# Fitting a minibinder to a pentatricopeptide repeat protein

A helical surface that mixes aromatic and aliphatic side chains with charges of both signs poses a double problem: a binder must cover the greasy parts while finding partners for the polar ones. Here the surface belongs to a pentatricopeptide repeat-containing protein from Dipteronia, and the binder has 81 residues. All structures and binding outcomes are computed, not measured.

Target sequence, possibly a single domain: MHLFTVIQSTEIFRRHYQMVEQGIHPDKMTYNSLILGHLREGKLSKVEDLVSDMKINGLNPKADTYNILVKGFCELNNFGEAYIWYREMFENGFLPSHSICNELATGLKREGRLKEAQIISSEMSIKGMDVM

Starting binder, the initial lead: MSREDRLAEFYVRVLQDPEAARAIERFMRESGASEDTLAHMFVMYFAKGVKPKPKSKRDRLILKVIEAAREVERRARAAAQ

Computed backbone of the complex, before any changes:
Amino acid sequence: MHLFTVIQSTEIFRRHYQMVEQGIHPDKMTYNSLILGHLREGKLSKVEDLVSDMKINGLNPKADTYNILVKGFCELNNFGEAYIWYREMFENGFLPSHSICNELATGLKREGRLKEAQIISSEMSIKGMDVM
Amino acid sequence: MSREDRLAEFYVRVLQDPEAARAIERFMRESGASEDTLAHMFVMYFAKGVKPKPKSKRDRLILKVIEAAREVERRARAAAQ
Repeated sequence: MHLFTVIQSTEIFRRHYQMVEQGIHPDKMTYNSLILGHLREGKLSKVEDLVSDMKINGLNPKADTYNILVKGFCELNNFGEAYIWYREMFENGFLPSHSICNELATGLKREGRLKEAQIISSEMSIKGMDVM
Repeated sequence: MSREDRLAEFYVRVLQDPEAARAIERFMRESGASEDTLAHMFVMYFAKGVKPKPKSKRDRLILKVIEAAREVERRARAAAQ
């Protein structure tokens, strides 16, 4: 009984050891799906834990993960948290889609957070110039 | 014995230690981490030397697991002397 469990745990460990040695990381789609699921349940601490887990596993969040986070919090009308994730996304060189940026800016304006909305508009303009 | 073999044996020993198993169970239950995530975390901290960043509740739970694992290592080393 313990030998069977030991064999399974050893195989899991060795797989991850070899993945790290080869620079291969766990599936990002799995993390994105888990993040989306916890967002729908409003479990903010679990979302933060999964993002941290991604980073520990060498799966640095990219545009797809950040879009899930920003859009998800916008859909929950939690524009403060959405802005926090927008800040991390921008600082890492990514920008949400134009529609997500507009949704966030509109929501921030509705809550009277005008300076934050202006920052988003300015950063969208800067990103467009960098593409040039 | 290879480094991979030694670390795999250490990982299994940690999973079987009652104190470490309680810390791991709490970490996995409260964070939603899978055994794959736990194994990957263990590789990063003990094979690659990643340092924990104690900024969140999750980081504190991770630290408890790391502390428990290091205690298992200390006891095994002492028994080999």

Residues belong to the binder unless marked as the target's.

## F42->Q/M44->W

Problem: In helix 3, F42 grazes target F13 and M44 rests on target V20. What do an amide and a bulky indole do here?

Solution: The mutant is predicted to bind far more weakly, with no reliable pose. Lost hydrophobic packing or crowding could be responsible.

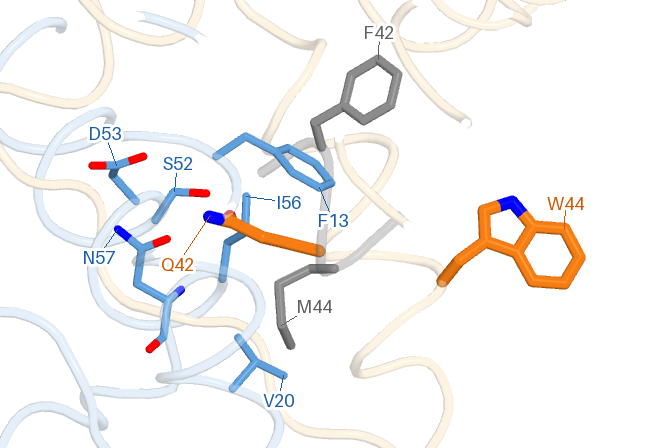
F42->Q/M44->W is overlaid near target F13, V20 and I56, with old side chains gray, new ones orange and target residues blue. Each close-up shows one of several predicted models, with close polar atoms joined by dashes; the text goes by what most predictions agree on, which may be fewer bonds.

## R3->K/K53->E/K55->R/S56->N

Problem: R3 in helix 1 brushes target Y17, while the three loop residues make no lasting target contact. How does this set fare?

Solution: It is expected to enhance affinity, and becomes the current lead. R55 packs on target W85 and pairs with target E88; N56 packs on target E48 and hydrogen-bonds to target D49. F42, R58 and D59 also gain contacts. A wider interface probably helps, though no edit is tested alone.

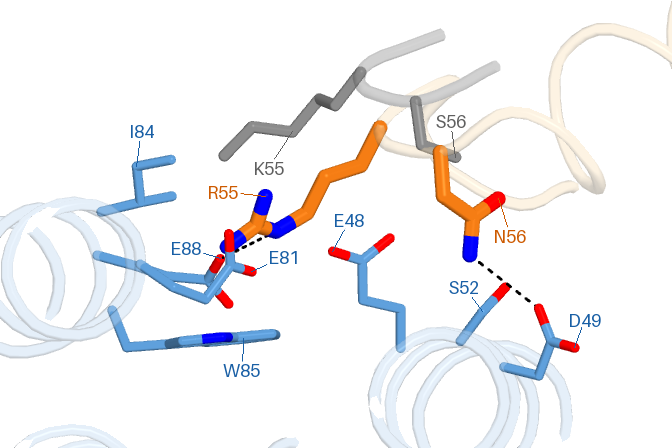
K55->R/S56->N is overlaid near target E48, D49, W85 and E88.

## E4->D

Problem: E4 in helix 1 packs on target R14 and Y17, forms a salt bridge with that arginine and hydrogen-bonds to target Q18. Does its length matter?

Solution: The mutant scores below the current lead. D4 keeps only the packing on target Y17, suggesting that aspartate is too short to serve all three partners.

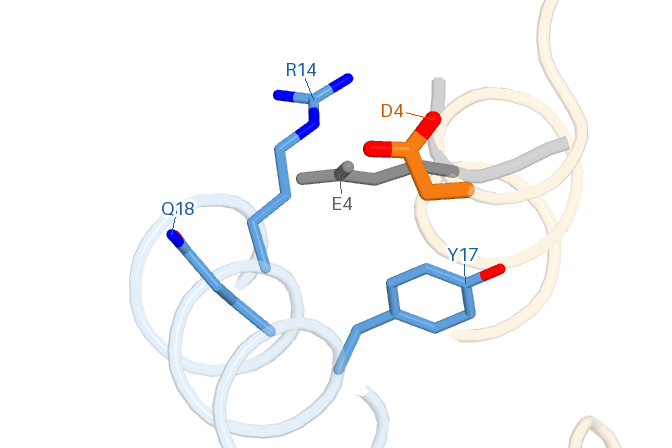
E4->D is shown with target R14, Y17 and Q18.

## A8->E/I24->D/D36->W/N56->Y

Problem: A8 packs on target F13, and I24 skims target L3. D36 bonds to target R15 and H16, and N56 contacts target E48 and D49. What follows from replacing all four?

Solution: Binding is far less likely, by the model, which cannot place the binder with confidence. Charge against a phenyl ring and the removal of D36's salt bridge are both plausible causes.

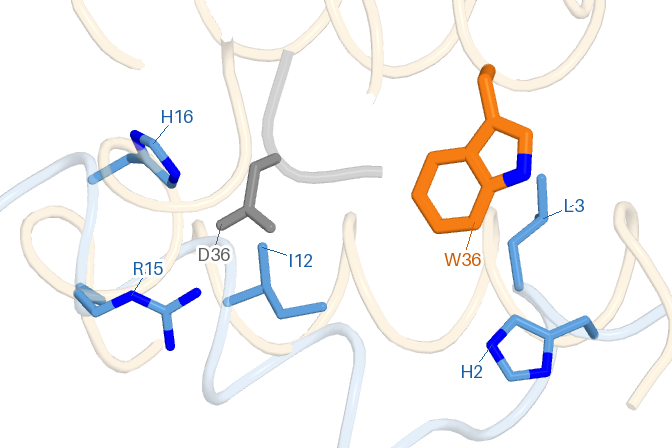
D36->W is overlaid near target I12, R15 and H16.

## E4->D/D5->M

Problem: E4 and D5 both form salt bridges with target R14. What if one is shortened and the other made neutral?

Solution: The pair is predicted to impair binding. M5 merely packs on target R14. D4 does pair with it this time, but again misses target Q18, so that hydrogen bond may be part of glutamate's advantage.

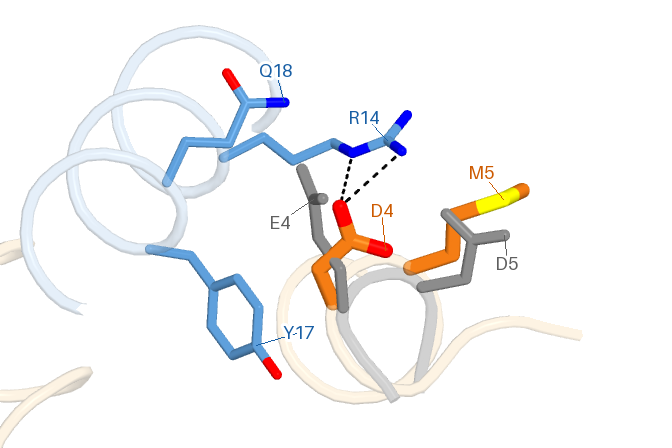
E4->D/D5->M is shown with target R14, Y17 and Q18.

## A33->S/A68->L

Problem: Neither A33, in a loop, nor A68, in helix 4, steadily touches the target. Can editing them matter?

Solution: The mutant is predicted to bind more tightly and takes over as the current lead. Neither new residue engages the target, and R58 loses a hydrogen bond to target D49's backbone, so the contacts do not explain the gain.

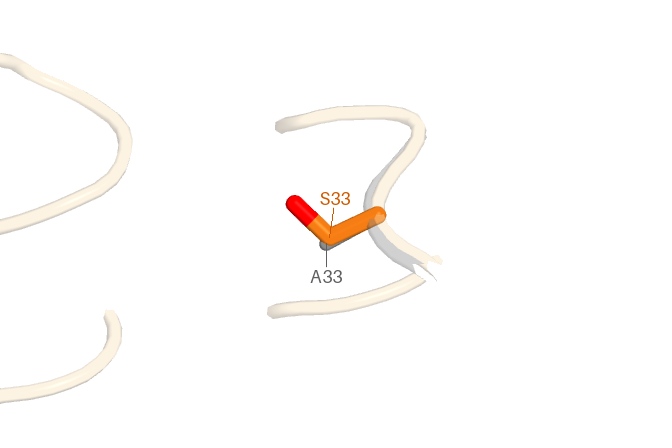
A33->S is shown, with no target residue near enough to draw.

## E53->H/R58->K

Problem: E53 lies just within reach of target K55. R58 in helix 4 forms salt bridges with target D49 and D53 and a hydrogen bond with target S52. What do histidine and lysine offer?

Solution: These edits are expected to reduce affinity sharply. Neither residue holds a target contact, and V50 leaves target I56. Lysine may be unable to span several partners as arginine's guanidinium does, although H53 could share the blame.

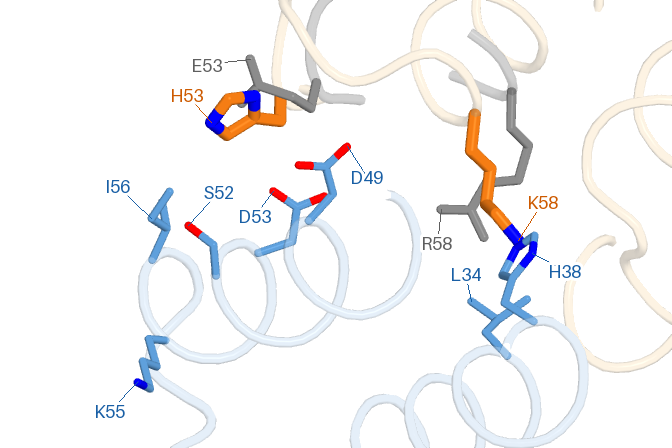
E53->H/R58->K is shown with target D49, S52, D53 and K55.

## L7->N/R58->H

Problem: L7 in helix 1 lies on target F13, and R58 bridges target D49 and D53. How do asparagine and histidine compare?

Solution: The mutant scores far below the current lead. N7 still packs on target F13, but H58 only grazes target E48. Short and mostly neutral, histidine seems a poor partner for the two acids, though N7's polarity may also cost something.

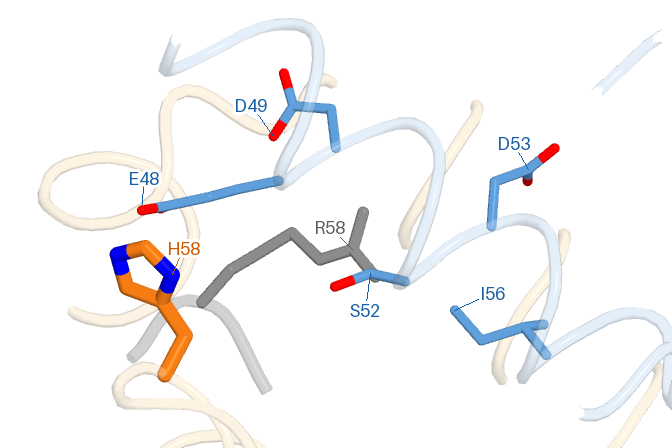
R58->H is shown with target E48, D49 and D53.

## D5->N/L7->S/A8->I/E35->R

Problem: D5 pairs with target R14, and L7 and A8 cover target F13. E35 in helix 3 hydrogen-bonds to target S9 and packs on target I12. What does this combination do?

Solution: Predicted binding is much weaker, and no dependable pose emerges. Two acids vanish near an arginine-bearing target helix while the packing on target F13 is altered; either could matter.

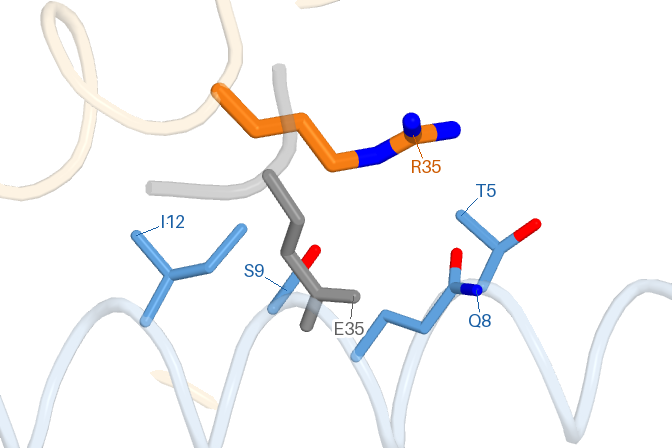
E35->R is shown with target S9 and I12.

## E4->L/D36->L

Problem: E4 and D36 form salt bridges with target R14 and R15, respectively, plus hydrogen bonds nearby. How does leucine serve at both positions?

Solution: The model finds this mutant much less likely to bind and leaves its placement uncertain. Leucine's side chain offers neither charge nor hydrogen bonds, which probably leaves the arginines short of partners.

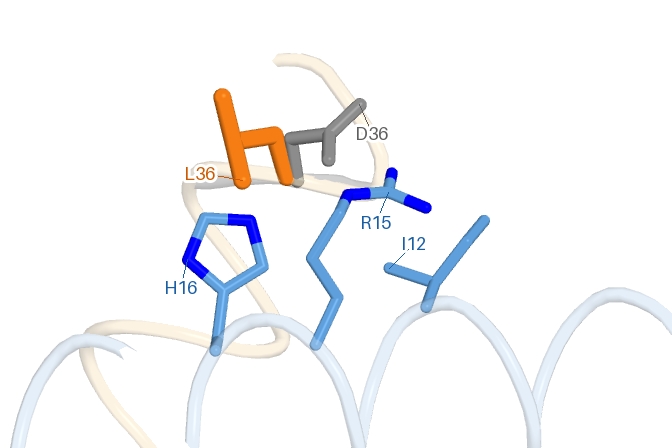
D36->L is overlaid near target I12, R15 and H16.

## D59->N

Problem: D59 in helix 4 hydrogen-bonds to target S52. What happens when the acid becomes an amide?

Solution: This edit is predicted to improve binding, and joins the current lead. N59 keeps the hydrogen bond. The likely benefit is removing a negative charge near the target's acidic D49 and D53.

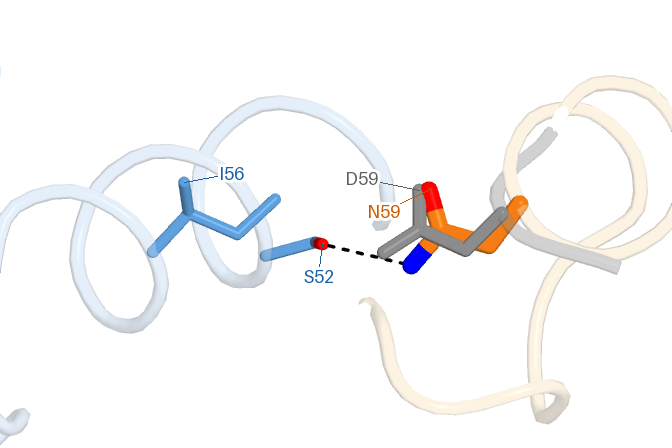
D59->N is shown with target S52 and I56.

## F42->Y

Problem: F42 packs on target F13. What does an added hydroxyl do?

Solution: Weaker binding is predicted. Y42 packs on the same ring, so the contacts give no explanation, though a hydroxyl may be awkward in nonpolar surroundings.

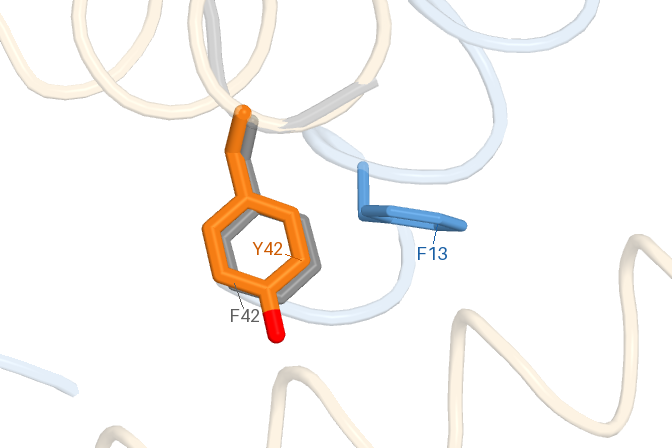
F42->Y is shown with target F13.

## L15->Y/A47->L/R58->L/N59->G

Problem: L15 brushes target S9, and A47 sits on target Y17. R58 and N59 bond to target D49, D53 and S52. How does this less polar set perform?

Solution: Expected affinity drops steeply, and the model settles on no trustworthy pose. Stripping helix 4 of those bonds is a likely cause, but added bulk at 15 and 47 may contribute.

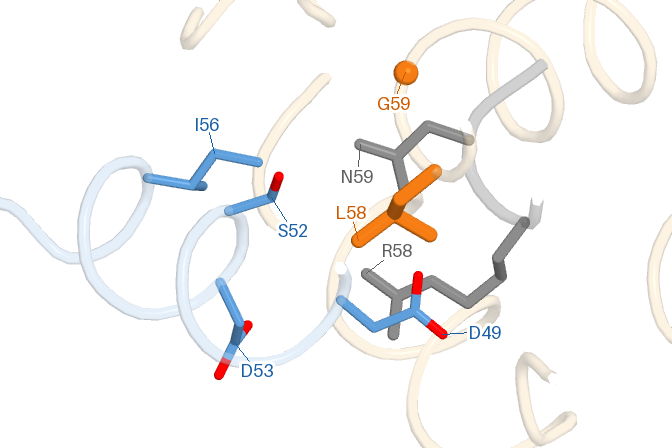
R58->L/N59->G is shown with target D49, S52 and D53.

## K48->R

Problem: K48 in helix 3 packs on target V20 and pairs with target E21. Is arginine equivalent?

Solution: Predicted binding is about unchanged, and the current lead keeps lysine. R48 retains the packing but loses the salt bridge, while N56 gains a hydrogen bond to target E48's backbone. The bridge may be dispensable, or its loss offset.

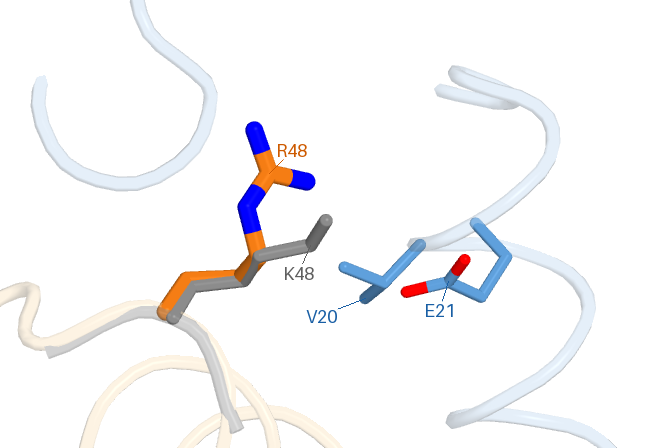
K48->R is shown with target V20 and E21.

## E53->D

Problem: In the current lead, loop residue E53 forms a salt bridge with target K55. What does removing one methylene do?

Solution: It is predicted to impair binding severely. D53 of the binder loses the bridge and the pose shifts, parting M44 and V50 from target I56, and H40 from target N57. Glutamate's reach apparently helps hold this side in place.

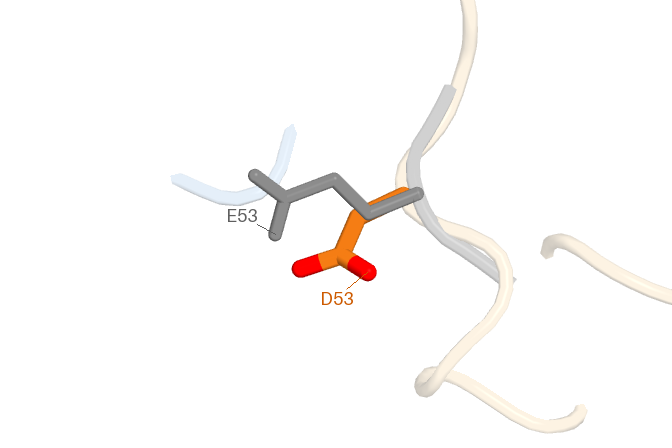
E53->D is shown in an overlay, with no target residue near enough to draw.

## N59->S

Problem: N59 hydrogen-bonds to target S52. How does a hydroxyl compare with its amide?

Solution: The mutant is far less likely to bind, by the model. S59 scarcely reaches target S52, and a new bond from R58 to target D49's backbone does not compensate. Serine is neutral like asparagine, but probably too short.

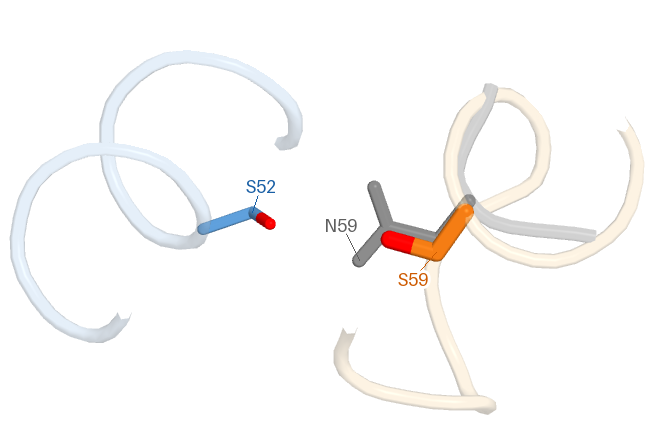
N59->S is shown with target S52.

## G32->Q/M41->E

Problem: G32 in a loop and M41 in helix 3 make only glancing contact with target K46 and I56, respectively. What do polar replacements bring?

Solution: A large loss of affinity is expected. Neither new residue holds the target, and V50, N56 and R58 each lose a contact with target I56 or D49. The edits may disturb the binder's own shape or packing.

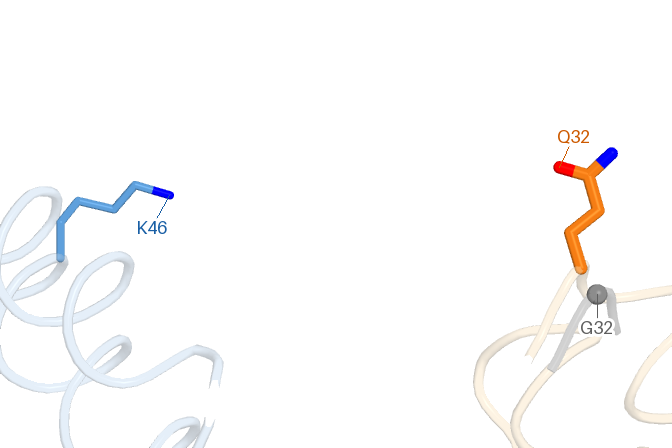
G32->Q is shown with target K46.

## A8->G

Problem: A8 in helix 1 sets its methyl group against target F13. Does so small a group count?

Solution: The mutant is predicted to bind more weakly. G8 only skims target T10 and F13, while E4 loses its polar bonds to target R14 and Q18, and E35 its bond to target S9. Glycine probably leaves a gap and may loosen the helix.

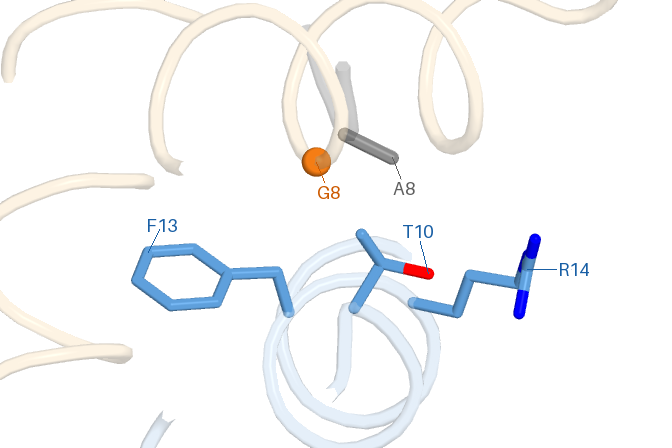
A8->G is shown with target T10, F13 and R14.

## What this target wants

The best design carries R3->K/A33->S/K53->E/K55->R/S56->N/D59->N/A68->L. It scores far above the start and has a confidently predicted interface.

Final binder: MSKEDRLAEFYVRVLQDPEAARAIERFMRESGSSEDTLAHMFVMYFAKGVKPEPRNKRNRLILKVIELAREVERRARAAAQ

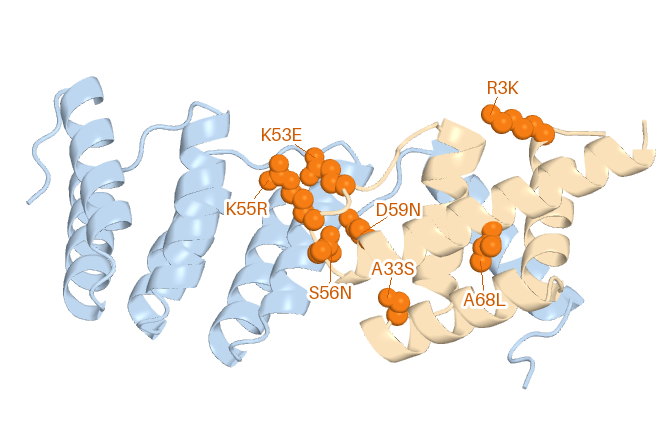
The final complex shows the target pale blue, the binder pale orange and side chains that differ from the start as orange spheres.

On one target helix, the predictions favor nonpolar packing bordered by acids. L7, A8, Y11, F42 and V43 surround target F13, with alanine preferred to glycine at 8 and phenylalanine to tyrosine at 42. E4, D5 and D36 meet target R14 and R15, and position 4 does better with the longer acid. Y11 and V43 are never edited, and the evidence for D5, L7 and D36 comes only from combined edits.

On the neighboring target surface, the predictions favor glutamate at 53 for target K55 and a neutral amide at 59 for target S52, with M44 and V50 covering target I56. Arginine at 58 suits target D49 and D53: every mutant lacking it scores far lower, though each carries other edits. Position 48 accepts lysine or arginine.

By these predictions, a designer should avoid shortening the polar side chains at 4, 53 and 59, placing an acid at 59, or swapping salt-bridging residues for hydrophobic ones.